User: The target is the high-affinity zinc uptake system binding-protein ZnuA from uncultured Oscillibacter sp.

Target sequence: MELDKKFRDFFETVDNKTMVFGDRFPLRYFADEYGLDCYAAFPGCSTQTEPSAATIAFLTRKVEQEKLGTVYYIEFSNHLVADSIAEATGAQTALFHSCHNVSQADMDAGATYLTLMEGNLETLKATMK

Starting nanobody, numbered sequentially: QVQLQESGGGSVQAGGSLKLSCAASGRTSGIYSMGWFRQAPGQDREFVATIRWDGSTKYADSVKGRFTISRDNAKNTGYLQMNSLKPEDTAVYYCAARAYEEGGGYIFVRYWGQGTQVTVSS

In silico complex, binder last:
């Protein structure tokens, strides 16, 4: 409830709610809830770590077209794809926790979810304009 | 590319009912959510209702109890049953859908229909 208001208030200050992930896309509920347009190297359930050159080129162009300052990666990522896109575009990389892939036991510990999502908000405040 | 087409708009007197439909077509691996927004002249587009793949729904306070959203996943079609219509419901109603599209990478964005006019006269 309170965290939802913090995200809504933040996103009202953002002109371009576009995120590019040089990684698996983990954020379906979040993107739908807050109206984000998201582009990623793989679906969230994928075990792939090596996207095609065409995919990398597409994501690189998206970062340039949208003038994005940051390419995101998720927890447990080697972040090599995000790094490659960031180097090609002059963007930085940042971690955005999926929270969606956390075990049921971790999700049952409610405070852990809230702590991760509060960290995500701080990351977005630092990276998304 | 996903394309959305609204139908079912029209004119009705206050207190009447209309049912809007939204058919999704094009290449997609699935429709995550379907919903409706509306825009009256000179106003910003406002949220009306949405329904997710799991059947969960959300409504704007202004339409709760009067509007019912549903979807038929086999037909990739969403519906908005609008009852007890009021003149302030007059607007262009836009279907919106969030879908998966493969192209250059994994794309998860909202698509918009062209809109259908709903006019409620007193």
């Amino acid at each position: 409830m309170e965290l939802d208001k913090k995200f809504r208030d933040f996103f009202e200050t953002v002109d371009n709610k576009t995120m590019v992930f040089g990684d698996r896309f983990p954020l379906r509920y979040f993107a739908d809830e807050y109206g984000l347009d998201c582009y990623a190297a793989f679906p969230g359930c994928s075990t792939q770590t090596e996207p095609s050159a065409a995919t990398i080129a597409f994501l690189t162009r998206k970062v340039e077209q949208e003038k994005l300052g940051t390419v995101y990666y998720i927890e447990f990522s080697n972040h090599l794809v995000a790094d490659s896109i960031a180097e090609a575009t002059g963007a930085q990389t940042a971690l955005f926790h999926s929270c969606h892939n956390v075990s049921q036991a971790d999700m049952d510990a409610g405070a852990t979810y809230l702590t991760l999502m509060e960290g995500n908000l701080e990351t977005l405040k630092a990276t998304m304009k | 590319q996903v394309q959305l087409q609204e139908s079912g708009g029209g004119s009705v007197q206050a207190g009447g009912s209309l049912k809007l439909s939204c058919a999704a077509s094009g290449r997609t691996s699935g429709i995550y959510s379907m919903g409706w927004f509306r825009q009256a002249p000179g106003q910003d587009r406002e949220f009306v209702a949405t329904i997710r793949w799991d059947g969960s729904t959300k409504y704007a306070d202004s339409v709760k109890g009067r509007f019912t959203i549903s979807r038929d996943n086999a037909k990739n079609t969403g519906y908005l049953q609008m009852n007890s219509l009021k003149p302030e419901d007059t607007a262009v109603y836009y279907c919106a859908a969030r879908a998966y599209e493969e192209g250059g990478g994994y794309i998860f964005v909202r698509y918009w229909g062209q809109g259908t006019q709903v006019t409620v006269s007193s």

Advisor: All structures and binding effects here are model predictions, so experiments might show something different.

User: What does Y32W do? The binder's Tyr32, in CDR1, rests against the target's Arg28, Tyr29 and Asp32.

Advisor: It is predicted to strengthen binding, so this variant becomes the parent sequence. Tryptophan meets the same three residues, probably covering that helix better with its broader ring. Elsewhere, the binder's Trp53 and Tyr106 gain hydrogen bonds and Arg110 gains a salt bridge, while Tyr100 packs less closely.

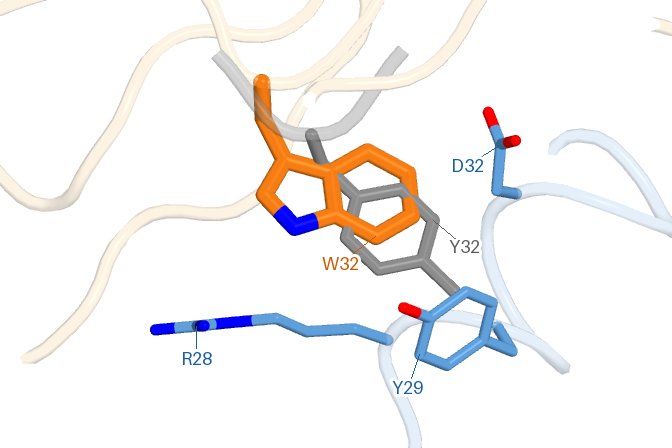
Y32W beside target Arg28, Tyr29 and Asp32, with the old side chain gray, the new one orange and target residues blue. These views use one predicted model apiece and draw its polar contacts as dashes; the text follows the consensus of the predictions, so the two can differ.

User: What about R52T? Arg52, in CDR2, lies against the target's Tyr29 and forms salt bridges with its Asp32 and Glu33.

Advisor: The variant is much less likely to bind, by the model, and has no reliable pose. Threonine presumably lacks the reach and charge to engage that acidic pair.

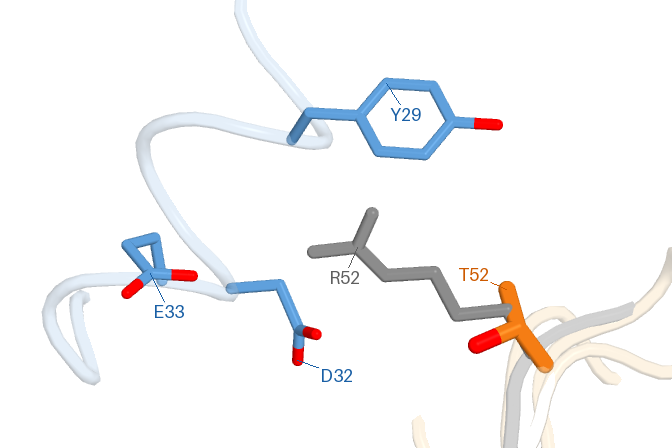
R52T with target Tyr29, Asp32 and Glu33.

User: And R52N, replacing the same arginine?

Advisor: Predicted binding weakens. Asparagine only grazes the target's Asp32, and although the binder's Tyr100 settles back against target Arg28, that apparently cannot make up for both salt bridges.

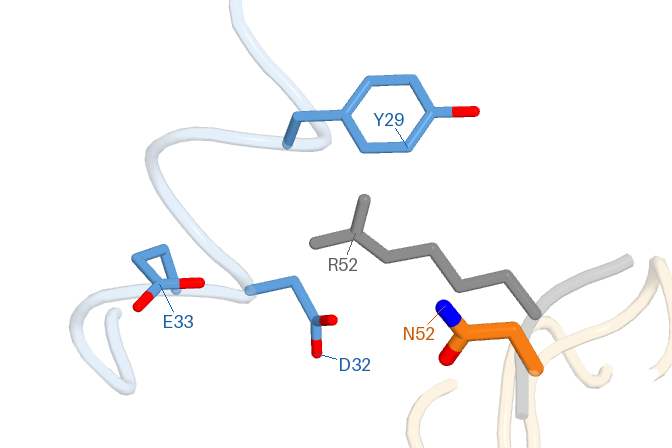
R52N with target Tyr29, Asp32 and Glu33.

User: How does R98I fare? Arg98, in CDR3, packs and forms a salt bridge with the target's Asp32, and hydrogen-bonds to the target backbone at Ala31 and Leu36.

Advisor: It is predicted to weaken binding sharply, leaving no trustworthy pose. Isoleucine's side chain cannot donate hydrogen bonds, which may leave those backbone oxygens without a partner.

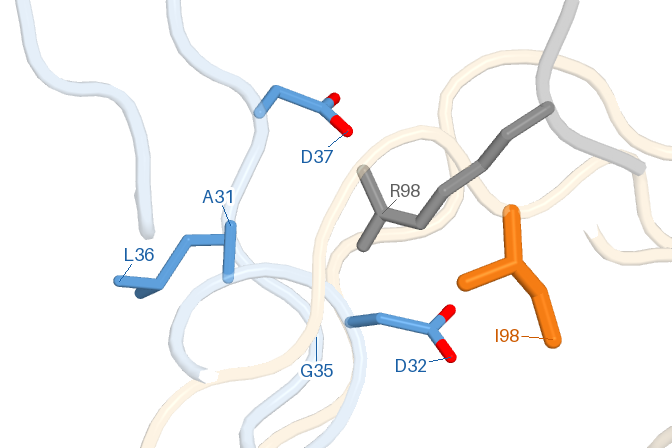
R98I laid onto the parent's pose, with target Ala31, Asp32, Gly35, Leu36 and Asp37.

User: What happens with W32K, where the tryptophan covers the target's Arg28, Tyr29 and Asp32?

Advisor: By the model, binding becomes far less likely, and the placement is uncertain. Lysine gives up the aromatic face and may be repelled by target Arg28.

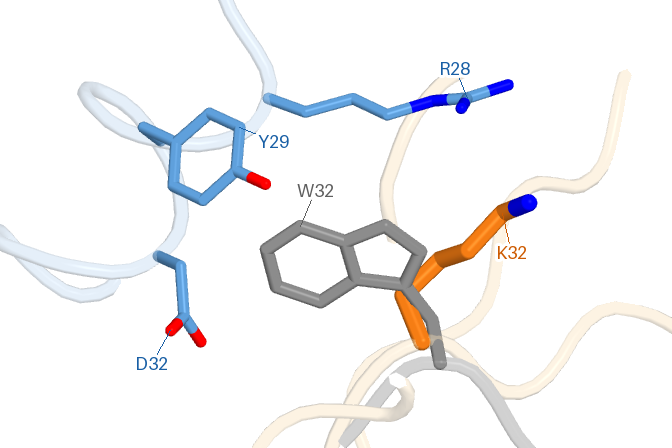
W32K laid onto the parent's pose, with target Arg28, Tyr29 and Asp32.

User: And K58Y? The binder's Lys58, in CDR2, makes a salt bridge with target Glu33 while sitting near the like charge of target Arg8.

Advisor: Predicted binding is much weaker. Tyrosine holds no consistent contact, suggesting that the salt bridge is worth more than any relief from repulsion.

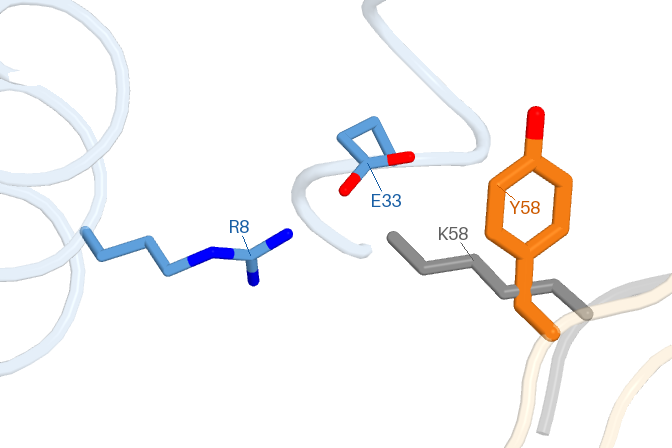
K58Y with target Arg8 and Glu33.

User: What about G105D? Gly105, in CDR3, just brushes the target's Ala40, Ala41 and Thr55.

Advisor: This variant is far less likely to bind, by the model. Aspartate lies against target Phe58, a poor partner for a negative charge. The loop may also need glycine's flexibility.

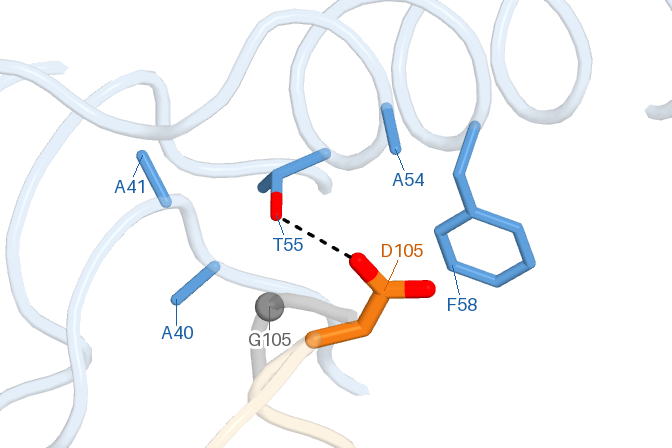
G105D with target Ala40, Ala41, Ala54, Thr55 and Phe58.

User: How does K58R compare, replacing the lysine paired with target Glu33?

Advisor: Predicted binding is essentially unchanged, and the parent sequence stays. Arginine keeps the salt bridge, packs against Glu33 and remains near target Arg8, while the binder's Tyr106 loses contact with target Phe25 and its hydrogen bond to Arg28. Either positive side chain seems to serve.

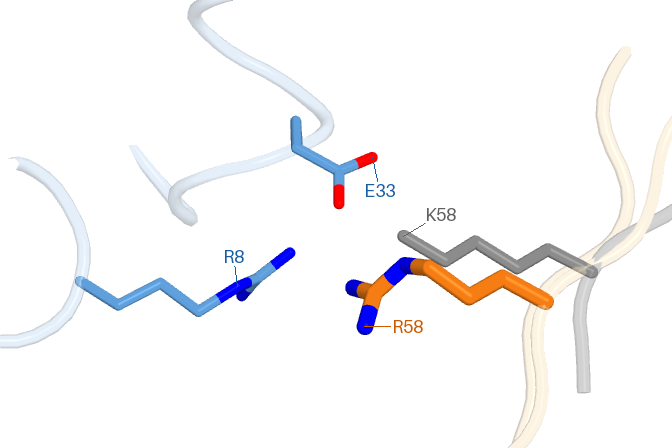
K58R with target Arg8 and Glu33.

User: What of R52W, at the arginine spanning the target's Tyr29, Asp32 and Glu33?

Advisor: It is predicted to weaken binding greatly, and no dependable pose emerges. With threonine and asparagine also falling short, the likely need is a long, positive side chain, which bulk cannot replace.

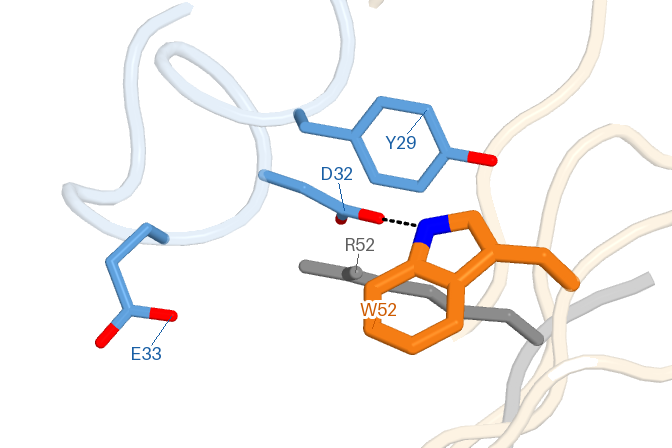
R52W with target Tyr29, Asp32 and Glu33.

User: And G104V? Gly104, in CDR3, makes only glancing contact with the target's Thr55 and Phe58.

Advisor: The variant is more likely to bind, by the model, and becomes the parent sequence. Valine nestles against target Ala54 and Phe58, probably covering a hydrophobic patch that glycine leaves open. The binder's Glu102 also meets target Pro43, while Arg110 loses its salt bridge to target Asp32.

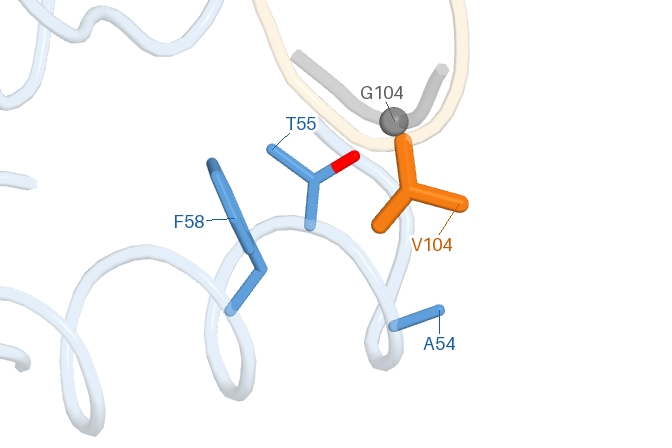
G104V with target Ala54, Thr55 and Phe58.

User: What does V109H do? Val109, in CDR3, sits against Asp37 and Tyr39 on a target strand.

Advisor: A large drop in binding is predicted. Histidine touches and hydrogen-bonds to Asp37 but loses Tyr39. Valine's compact packing and preference for strand geometry probably matter more than the added bond.

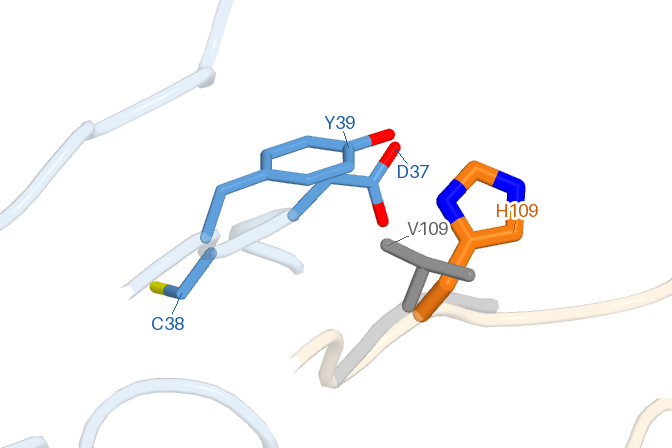
V109H with target Asp37, Cys38 and Tyr39.

User: What about W32R, at the ring lying over the target's Arg28, Tyr29 and Asp32?

Advisor: The model makes binding much less likely and cannot place the binder with confidence. As with lysine, a possible pairing with target Asp32 apparently does not compensate for losing the ring and bringing positive charge near Arg28.

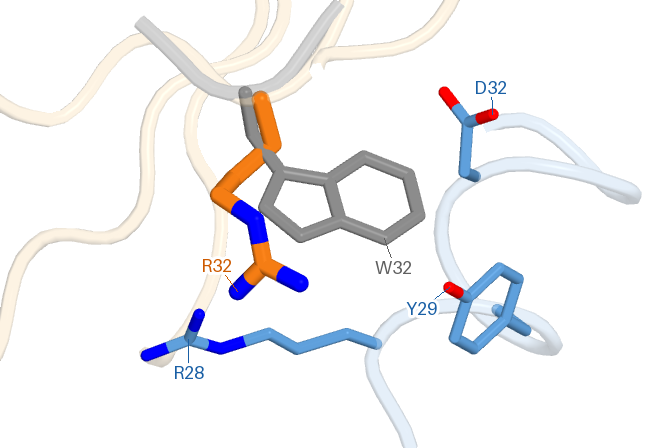
W32R laid onto the parent's pose, with target Arg28, Tyr29 and Asp32.

User: And Y100P? In the parent sequence, Tyr100 of CDR3 leans on target Arg28.

Advisor: The variant is about as likely to bind, by the model, and is not carried forward. Proline scarcely reaches Arg28. At target Asp32, the binder's Arg110 regains its salt bridge while Ser33 loses a hydrogen bond. The ring at position 100 appears dispensable.

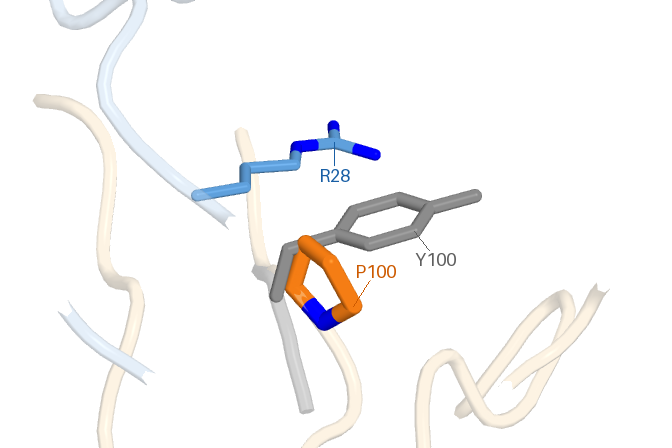
Y100P with target Arg28.

User: How about R98L, replacing the arginine that holds target Asp32 and the backbone of Ala31 and Leu36?

Advisor: Binding is predicted to weaken severely, with no convincing pose. Like isoleucine, leucine probably fails by putting a purely hydrocarbon side chain into a polar site.

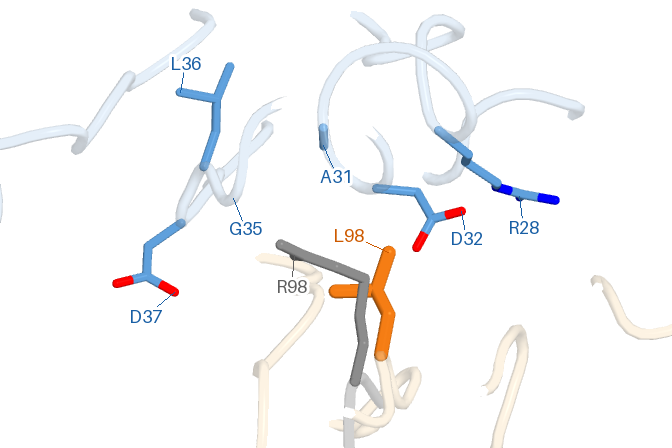
R98L with target Arg28, Ala31, Asp32, Gly35, Leu36 and Asp37.

User: What happens with D54L? The binder's Asp54, in CDR2, only skims target Tyr29.

Advisor: By the model, the variant is much less likely to bind. Leucine finds no lasting contact, and the binder's Arg98 shifts toward target Gly35 and Asp37, losing its bond to Ala31. These contacts do not explain so large a loss, though aspartate may help shape the CDR2 turn.

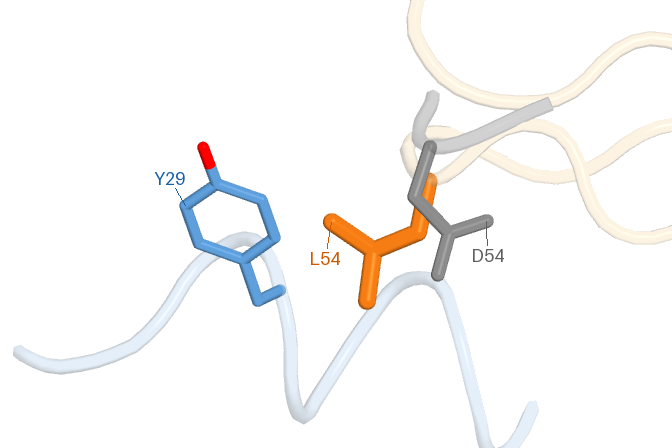
D54L near target Tyr29, with the old binder laid onto the new pose.

User: And R98Q, at the arginine bonded to the target's Ala31, Asp32 and Leu36?

Advisor: It is predicted to strengthen binding and becomes the parent sequence. Glutamine still packs against Asp32 and hydrogen-bonds to the Leu36 backbone, but gives up the salt bridge and the Ala31 bond. The binder's Arg110 now pairs with target Asp32, and Tyr106 loses its hydrogen bond to target Arg28. Given the isoleucine and leucine results, position 98 seems to need a hydrogen-bond donor more than a charge.

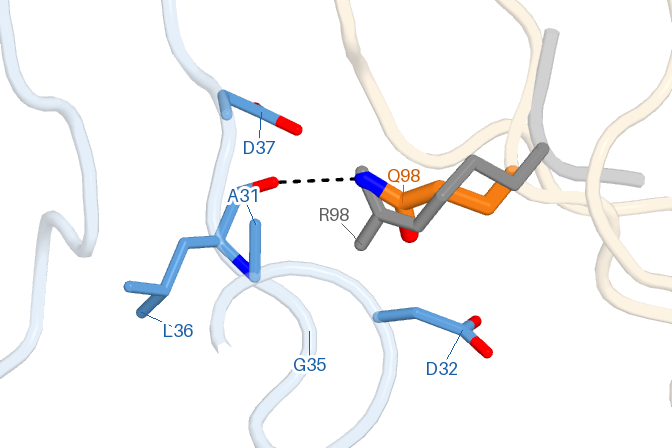
R98Q with target Ala31, Asp32, Gly35, Leu36 and Asp37.

User: Which design comes out best overall?

Advisor: Y32W+G104V+R98Q is far more likely to bind than the starting nanobody, by the model, and its interface is predicted with confidence.

Its sequence is: QVQLQESGGGSVQAGGSLKLSCAASGRTSGIWSMGWFRQAPGQDREFVATIRWDGSTKYADSVKGRFTISRDNAKNTGYLQMNSLKPEDTAVYYCAAQAYEEGVGYIFVRYWGQGTQVTVSS

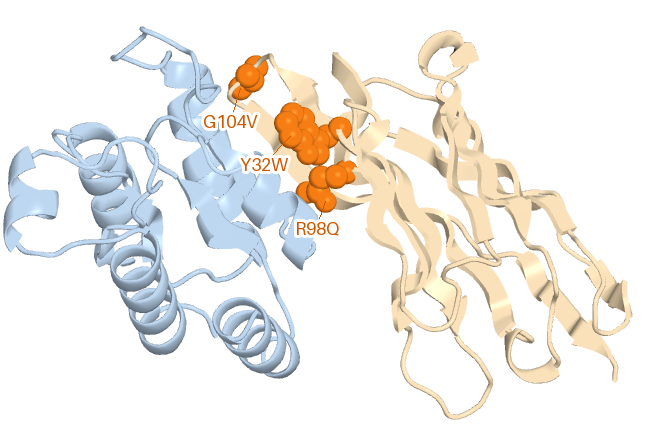
The final complex, with the target pale blue, the binder pale orange and side chains that differ from the start as orange spheres.

User: What does this target want from a binder?

Advisor: Along the target helix from Arg28 to Glu33, the predictions favor a large aromatic at binder position 32, arginine at 52, and lysine or arginine at 58. They prefer glutamine at 98, with the binder's Ser33 and Arg110 also engaging target Asp32.

In the modelled complex, CDR3 runs alongside the target's strand, with Tyr106 and Phe108 forming backbone hydrogen bonds to target Ala40 and Cys38. Both rings pack against target Phe25, and the binder's Ile107 covers target Tyr39 and Phe58, though none of these three binder positions is varied here. Around them, the predictions favor compact hydrophobic valines at 104 and 109 and glycine at 105, while position 100 looks more tolerant.

They argue against positive charge at binder position 32, neutral replacements at 52 or 58, purely hydrophobic side chains at 54 or 98, aspartate at 105 and histidine at 109.